Mutating a minibinder against a Modestobacter DUF1905 protein

The target was a DUF1905 domain-containing protein from an unclassified Modestobacter. Its binding site spanned a patch of strands and the surrounding loops, mixing hydrophobic and positively charged side chains.

Target sequence: MTTTSQPVDAAFSCVIAKDGAFPTYLELPGSAEVLGTRRAVRVAGTLDGHPFAATLMPSGRGPHWLPLKKALCAQIGKSEAGAPVQVHLAERAG

The binder was an 86-residue minibinder that met this site with two helices.

Starting sequence: GEEEEESYSEEQKAIIRDADEQLDEGMQYAMREIKKRLAAAGGESEDALATYRERLREAMKKYSDMRREVYRDFREEREEREKAEQ

All structures and binding outcomes here were predicted by a model, and none was measured in an experiment.

At the start, helix 1 lay against target residues including R42, T55 and P67, while helix 2 reached the target's F22, R39, M57 and P58. Each step applied script-chosen mutations to the baseline, meaning the best design so far.

The first step, E21→L with Q22→M, left the ranking about the same. Binder E21 gave up its salt bridge to target K69, while methionine at 22 rested on target P67 as glutamine had. The salt bridge may have mattered little, or the methionine may have compensated. Neither mutation was kept.

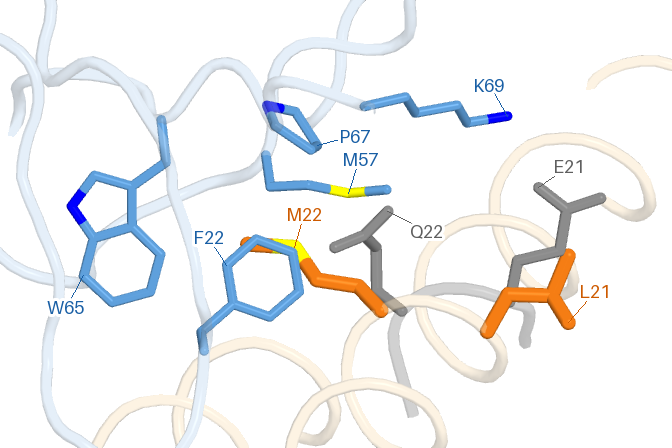
Binder Q22→M and E21→L near target M57, P67 and K69, with old side chains in gray, new ones in orange and target residues in blue. Each close-up shows one of several predicted models, with close polar atoms joined by dashes; the text follows the consensus of the predictions, so the two can differ.

Next came I15→M, D73→E and F74→Y, which ranked far worse and were discarded. Binder I15 had nestled against target A40, R42 and T55, D73 had paired with target R39, and F74 had no regular partner. The mutant could not be placed reliably, so no new contacts explain the drop.

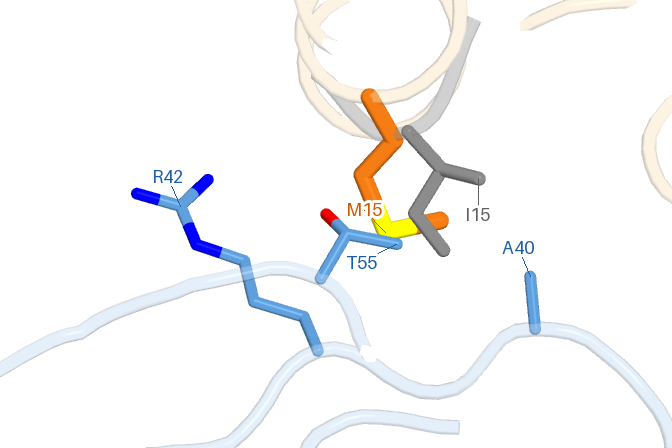
Binder I15→M beside target A40, R42 and T55.

Y29→V with Y63→K was predicted to impair binding. The binder's tyrosines had leaned on target P23 and F22, respectively. Valine lost that contact and lysine only grazed F22, suggesting that broad rings suit this hydrophobic loop. Both tyrosines stayed.

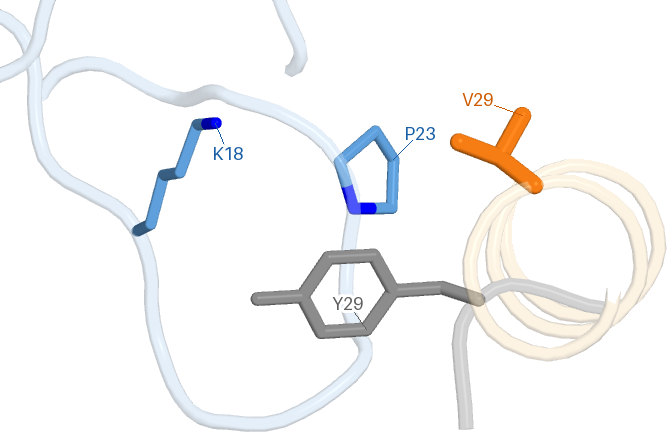
Binder Y29→V with target K18 and P23.

G26→S with D73→H ranked better. Where glycine had made no lasting contact, binder S26 touched target F22 and P23. H73 traded the aspartate's salt bridge to target R39 for contact with R38, R39 and P58 and a hydrogen bond to the G60 backbone. The binder shifted, and its E11 and Q22 gained hydrogen bonds to the target backbone. Either mutation may have helped by filling space against a loop, and both entered the baseline.

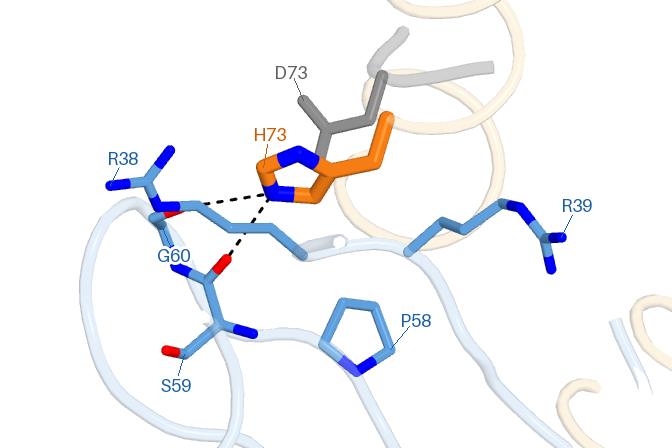
Binder D73→H near target R38, R39, P58 and G60, with the old binder laid onto the new pose.

With E11→Q and L23→F, the design ranked lower. Binder E11 had touched target A93 and G94, hydrogen bonding to the latter's backbone, and L23 had rested on target M57. Neither replacement held a contact, and in the shifted pose binder Q22 lost its hydrogen bond to target T55. The pair was dropped.

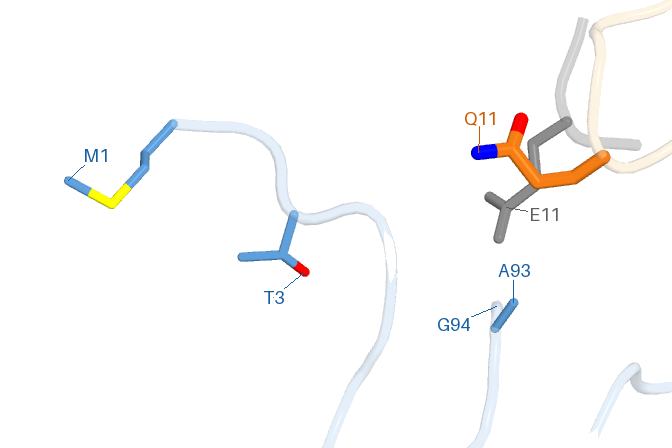
Binder E11→Q among target M1, T3, A93 and G94.

E11→R with E69→D ranked far below the baseline and was not kept. Arginine only brushed target T4 and G94, losing the glutamate's hydrogen bond, and binder Q22 left target P67. D69 actually engaged more than E69 had, touching target P58 and hydrogen bonding to the G60 backbone. That points tentatively to position 11 as the cost.

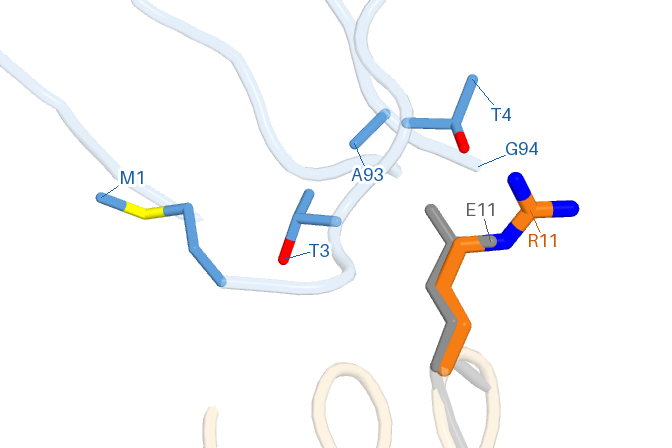
Binder E11→R with target T3, T4, A93 and G94.

The following step combined A14→W, I15→L and F74→W, and the ranking fell steeply. In the baseline, binder A14 had skimmed target R42, I15 had sat against A40 and R42, and F74 had touched target R39. Two bulky tryptophans might have crowded these spots, but the modelled complex was too uncertain to tell. The baseline stood.

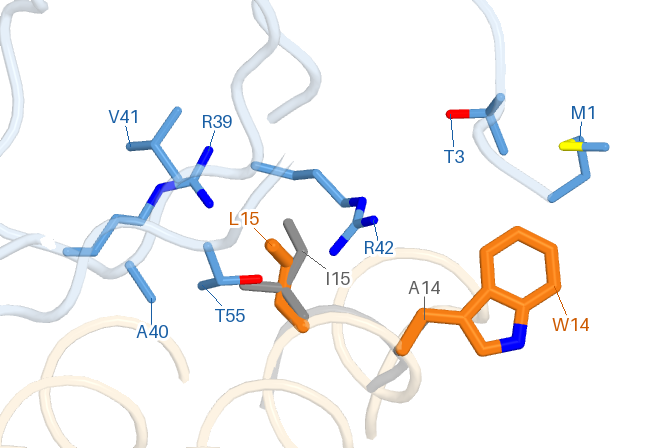
Binder I15→L and A14→W near target R39, A40, R42 and T55.

R72→N with H73→Y was predicted to impair binding greatly. Tyrosine kept target R38 and R39 but lost histidine's contact with P58 and its hydrogen bond to G60, while position 72 lost a faint touch on G60. Farther away, helix 1 loosened from target A21 and F22. The smaller histidine ring may have fitted better, though it was not changed alone. Both mutations were rejected.

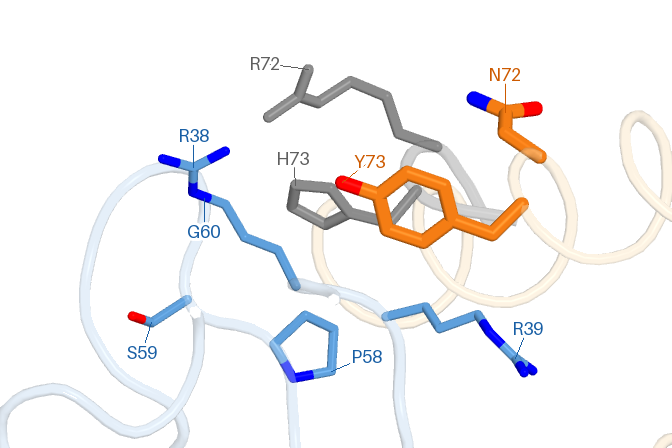
Binder H73→Y and R72→N with target R38, R39, P58 and G60.

S7→A with Q22→F ranked higher and became the baseline. Position 7, in a binder loop, had no lasting target contact before or after. The binder's new F22 gave up a hydrogen bond to the target's T55 backbone, kept M57 and P67, and reached the target's own F22. An aromatic ring amid these hydrophobic groups is the likelier source of the gain. The pose also moved, and target R42 switched its salt bridge from binder D18 to E11.

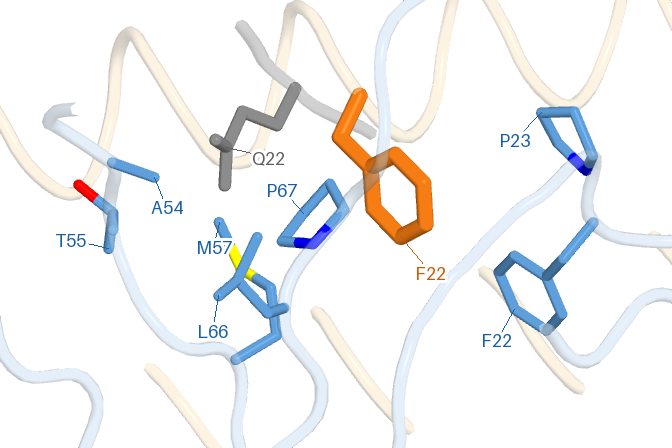
Binder Q22→F among target F22, T55, M57 and P67.

E33→R with E58→R made little difference to the ranking. Binder R33 reached target G20, where glutamate had had no partner, and position 58 stayed clear of the interface. The added contact brought no evident benefit, and the pair was left behind.

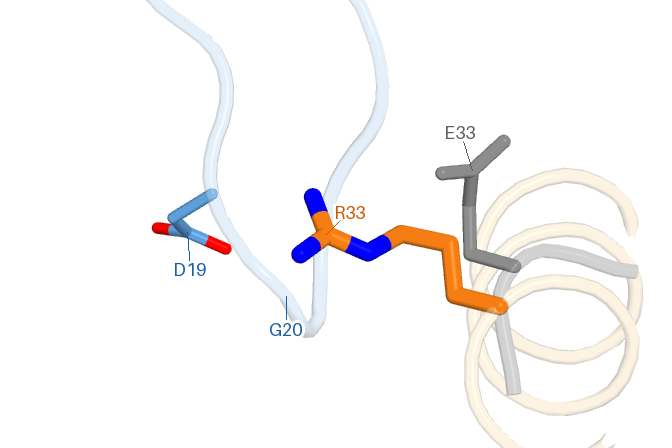
Binder E33→R beside target D19 and G20.

Together, E11→T, I15→M and E69→M ranked worse and were set aside. Threonine lost the salt bridge to target R42, although binder D18 regained one. M15 met the same target residues as isoleucine, but neighboring binder A14 came off R42. M69 added target S59 to the glutamate's P58 and G60. The rearrangement around R42 may have outweighed that addition.

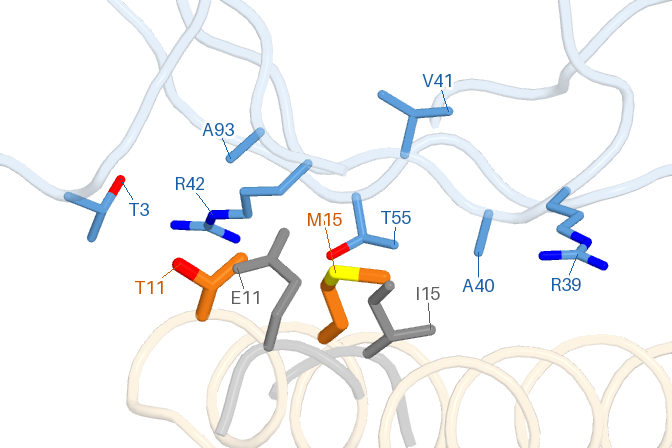
Binder I15→M and E11→T near target A40, R42, T55 and A93.

D18→G with A30→I sent the ranking sharply lower, and neither was retained. Binder D18 had hydrogen bonded to target T55, and A30 had lightly touched target G20 and A21. Glycine removes that side chain and tends to weaken helices, while isoleucine needs more room than alanine. Without a dependable model of the complex, both explanations remain guesses.

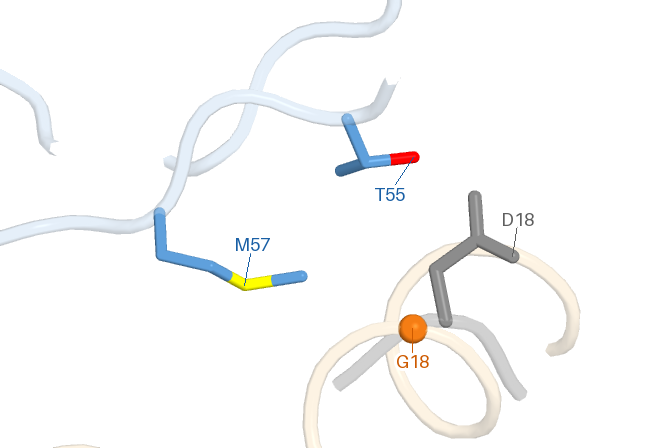
Binder D18→G with target T55 and M57.

A19→I, E33→R and E69→M were predicted to improve binding. Binder I19 offered target M57 a larger hydrophobic side chain than alanine had, R33 reached target G20, and M69 lay along target P58, S59 and G60. Binder E80 also gained a salt bridge to target R39. Since R33 had appeared in a neutral step, the hydrophobic additions are plausible contributors, but none was isolated. All three were carried forward.

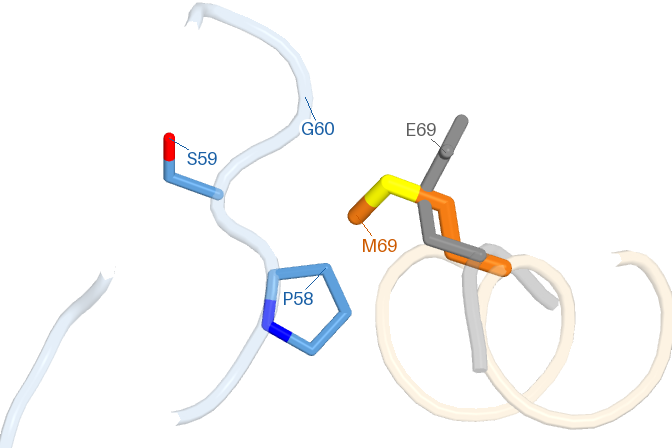
Binder E69→M alongside target P58, S59 and G60.

The combination of I15→M, A59→I and K62→F ranked much worse. Binder position 15 exchanged target A40 for V41, position 59 lost target A21, and position 62 moved from target F22 to A21. Binder Y29 also lost its hold on target A21 and the D19 backbone, so added bulk may have disturbed the fit at this loop. The baseline was unchanged.

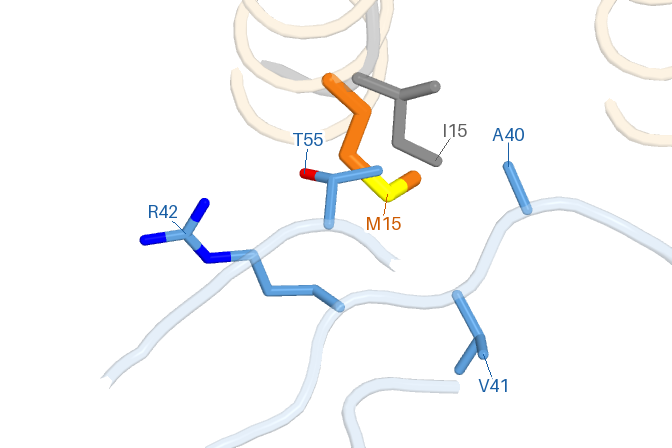
Binder I15→M with target A40, V41, R42 and T55.

I15→M with R55→N ranked lower and was dropped. Binder position 55 had no regular target contact in either form. M15 kept isoleucine's partners and added target V41, yet binder A14 again lost target R42. Compact, branched isoleucine probably fitted better than flexible methionine, though an indirect effect of N55 remains possible.

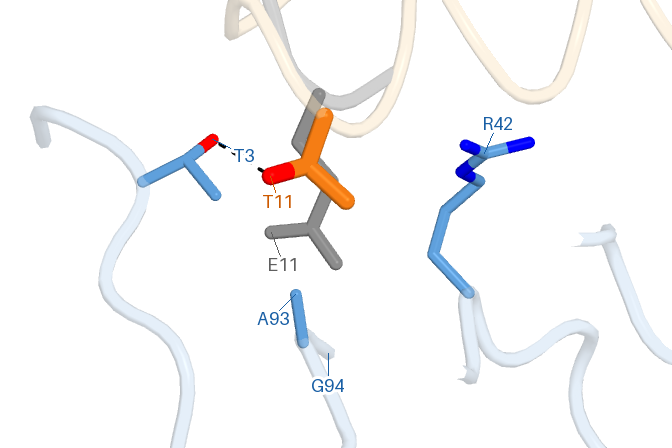
Binder E11→T near target T3, R42, A93 and G94.

That last comparison is taken out of turn here: immediately before it, on the same baseline, E11→T with E58→R had ranked about level. Threonine kept target A93 but lost T3, position 58 stayed away from the target, and binder R33 slipped off target G20. Those edge contacts seemed to matter little, and neither mutation was adopted.

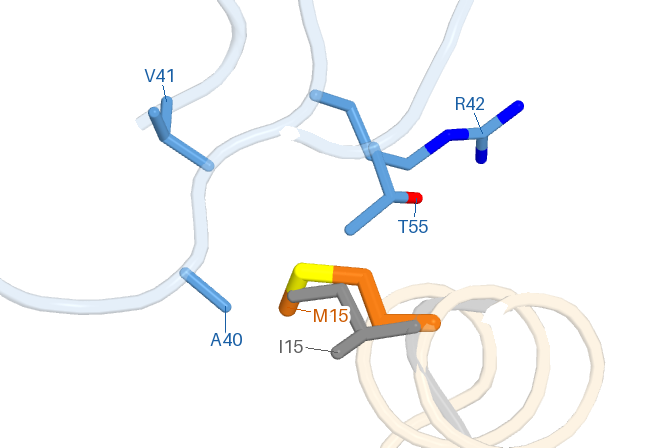
Binder I15→M, from the step with R55→N, beside target A40, V41, R42 and T55.

I15→M, E58→R and K62→F ranked far lower and were discarded. Binder I15 had touched target A40, R42 and T55, and K62 had lain against target F22, but the mutant had no trustworthy placement. E58→R had twice appeared in neutral steps, which casts suspicion on the other two.

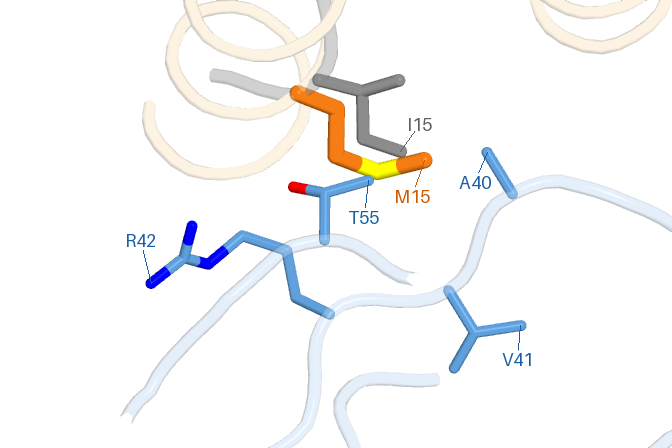
Binder I15→M among target A40, V41, R42 and T55.

E10→A, E11→T and K62→F were predicted to weaken binding substantially and were not kept. Binder A10 and T11 made only glancing contacts, while F62 kept target F22 and added W65. Elsewhere, binder F22 lost target M57, Y29 lost its hydrogen bond to target D19, and R33 left target G20. The new ring may have gained its contact at the expense of the wider interface.

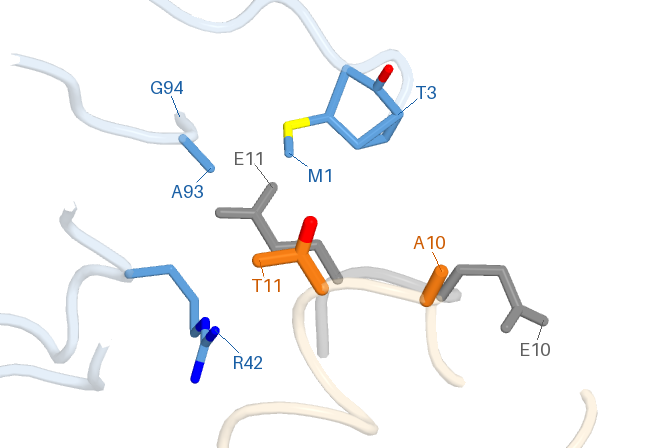
Binder E11→T and E10→A with target M1, T3, R42 and A93.

The best design carried S7→A, A19→I, Q22→F, G26→S, E33→R, E69→M and D73→H. It ranked far better than the start, with a confidently predicted interface.

Final sequence: GEEEEEAYSEEQKAIIRDIDEFLDESMQYAMRRIKKRLAAAGGESEDALATYRERLREAMKKYSDMRRMVYRHFREEREEREKAEQ

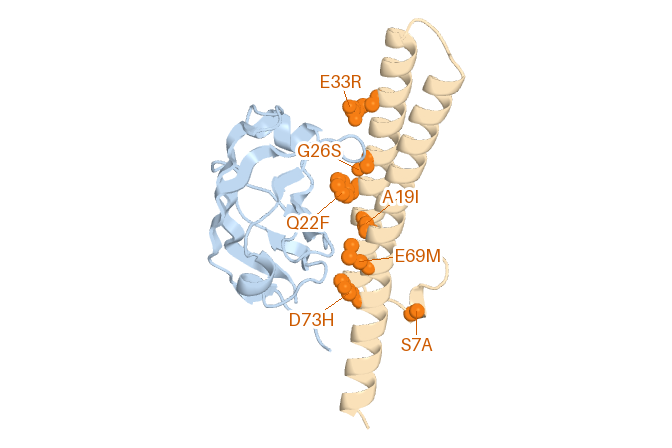
The final complex, with the target in pale blue, the binder in pale orange and side chains that differ from the start as orange spheres.

Against this target, the predictions favored a hydrophobic center, with binder I19, F22 and M66 gathered around target M57 and reaching between them to target F22, W65 and P67. At the target's D19 to P23 loop, they favored binder tyrosines at 29 and 63, which supplied both rings and hydrogen bonds to the backbone, with small residues at 26 and 59. Binder M69 and H73 covered the region around target P58, and acidic E76 and E80 paired with target R39. Near target R42 and T55, the preferred binder residues were a branched isoleucine at 15 and a hydrogen-bonding aspartate at 18.

Because mutations always came in groups, the warnings rest on patterns. Every step that replaced binder I15 ranked lower, and every step with phenylalanine at 62 ranked far lower. Position 11 could tolerate threonine, whereas glutamine and arginine appeared only in worse designs. The predictions favored added hydrophobic surface near target M57 and P58, provided the fit around target R42 and the F22 loop was preserved.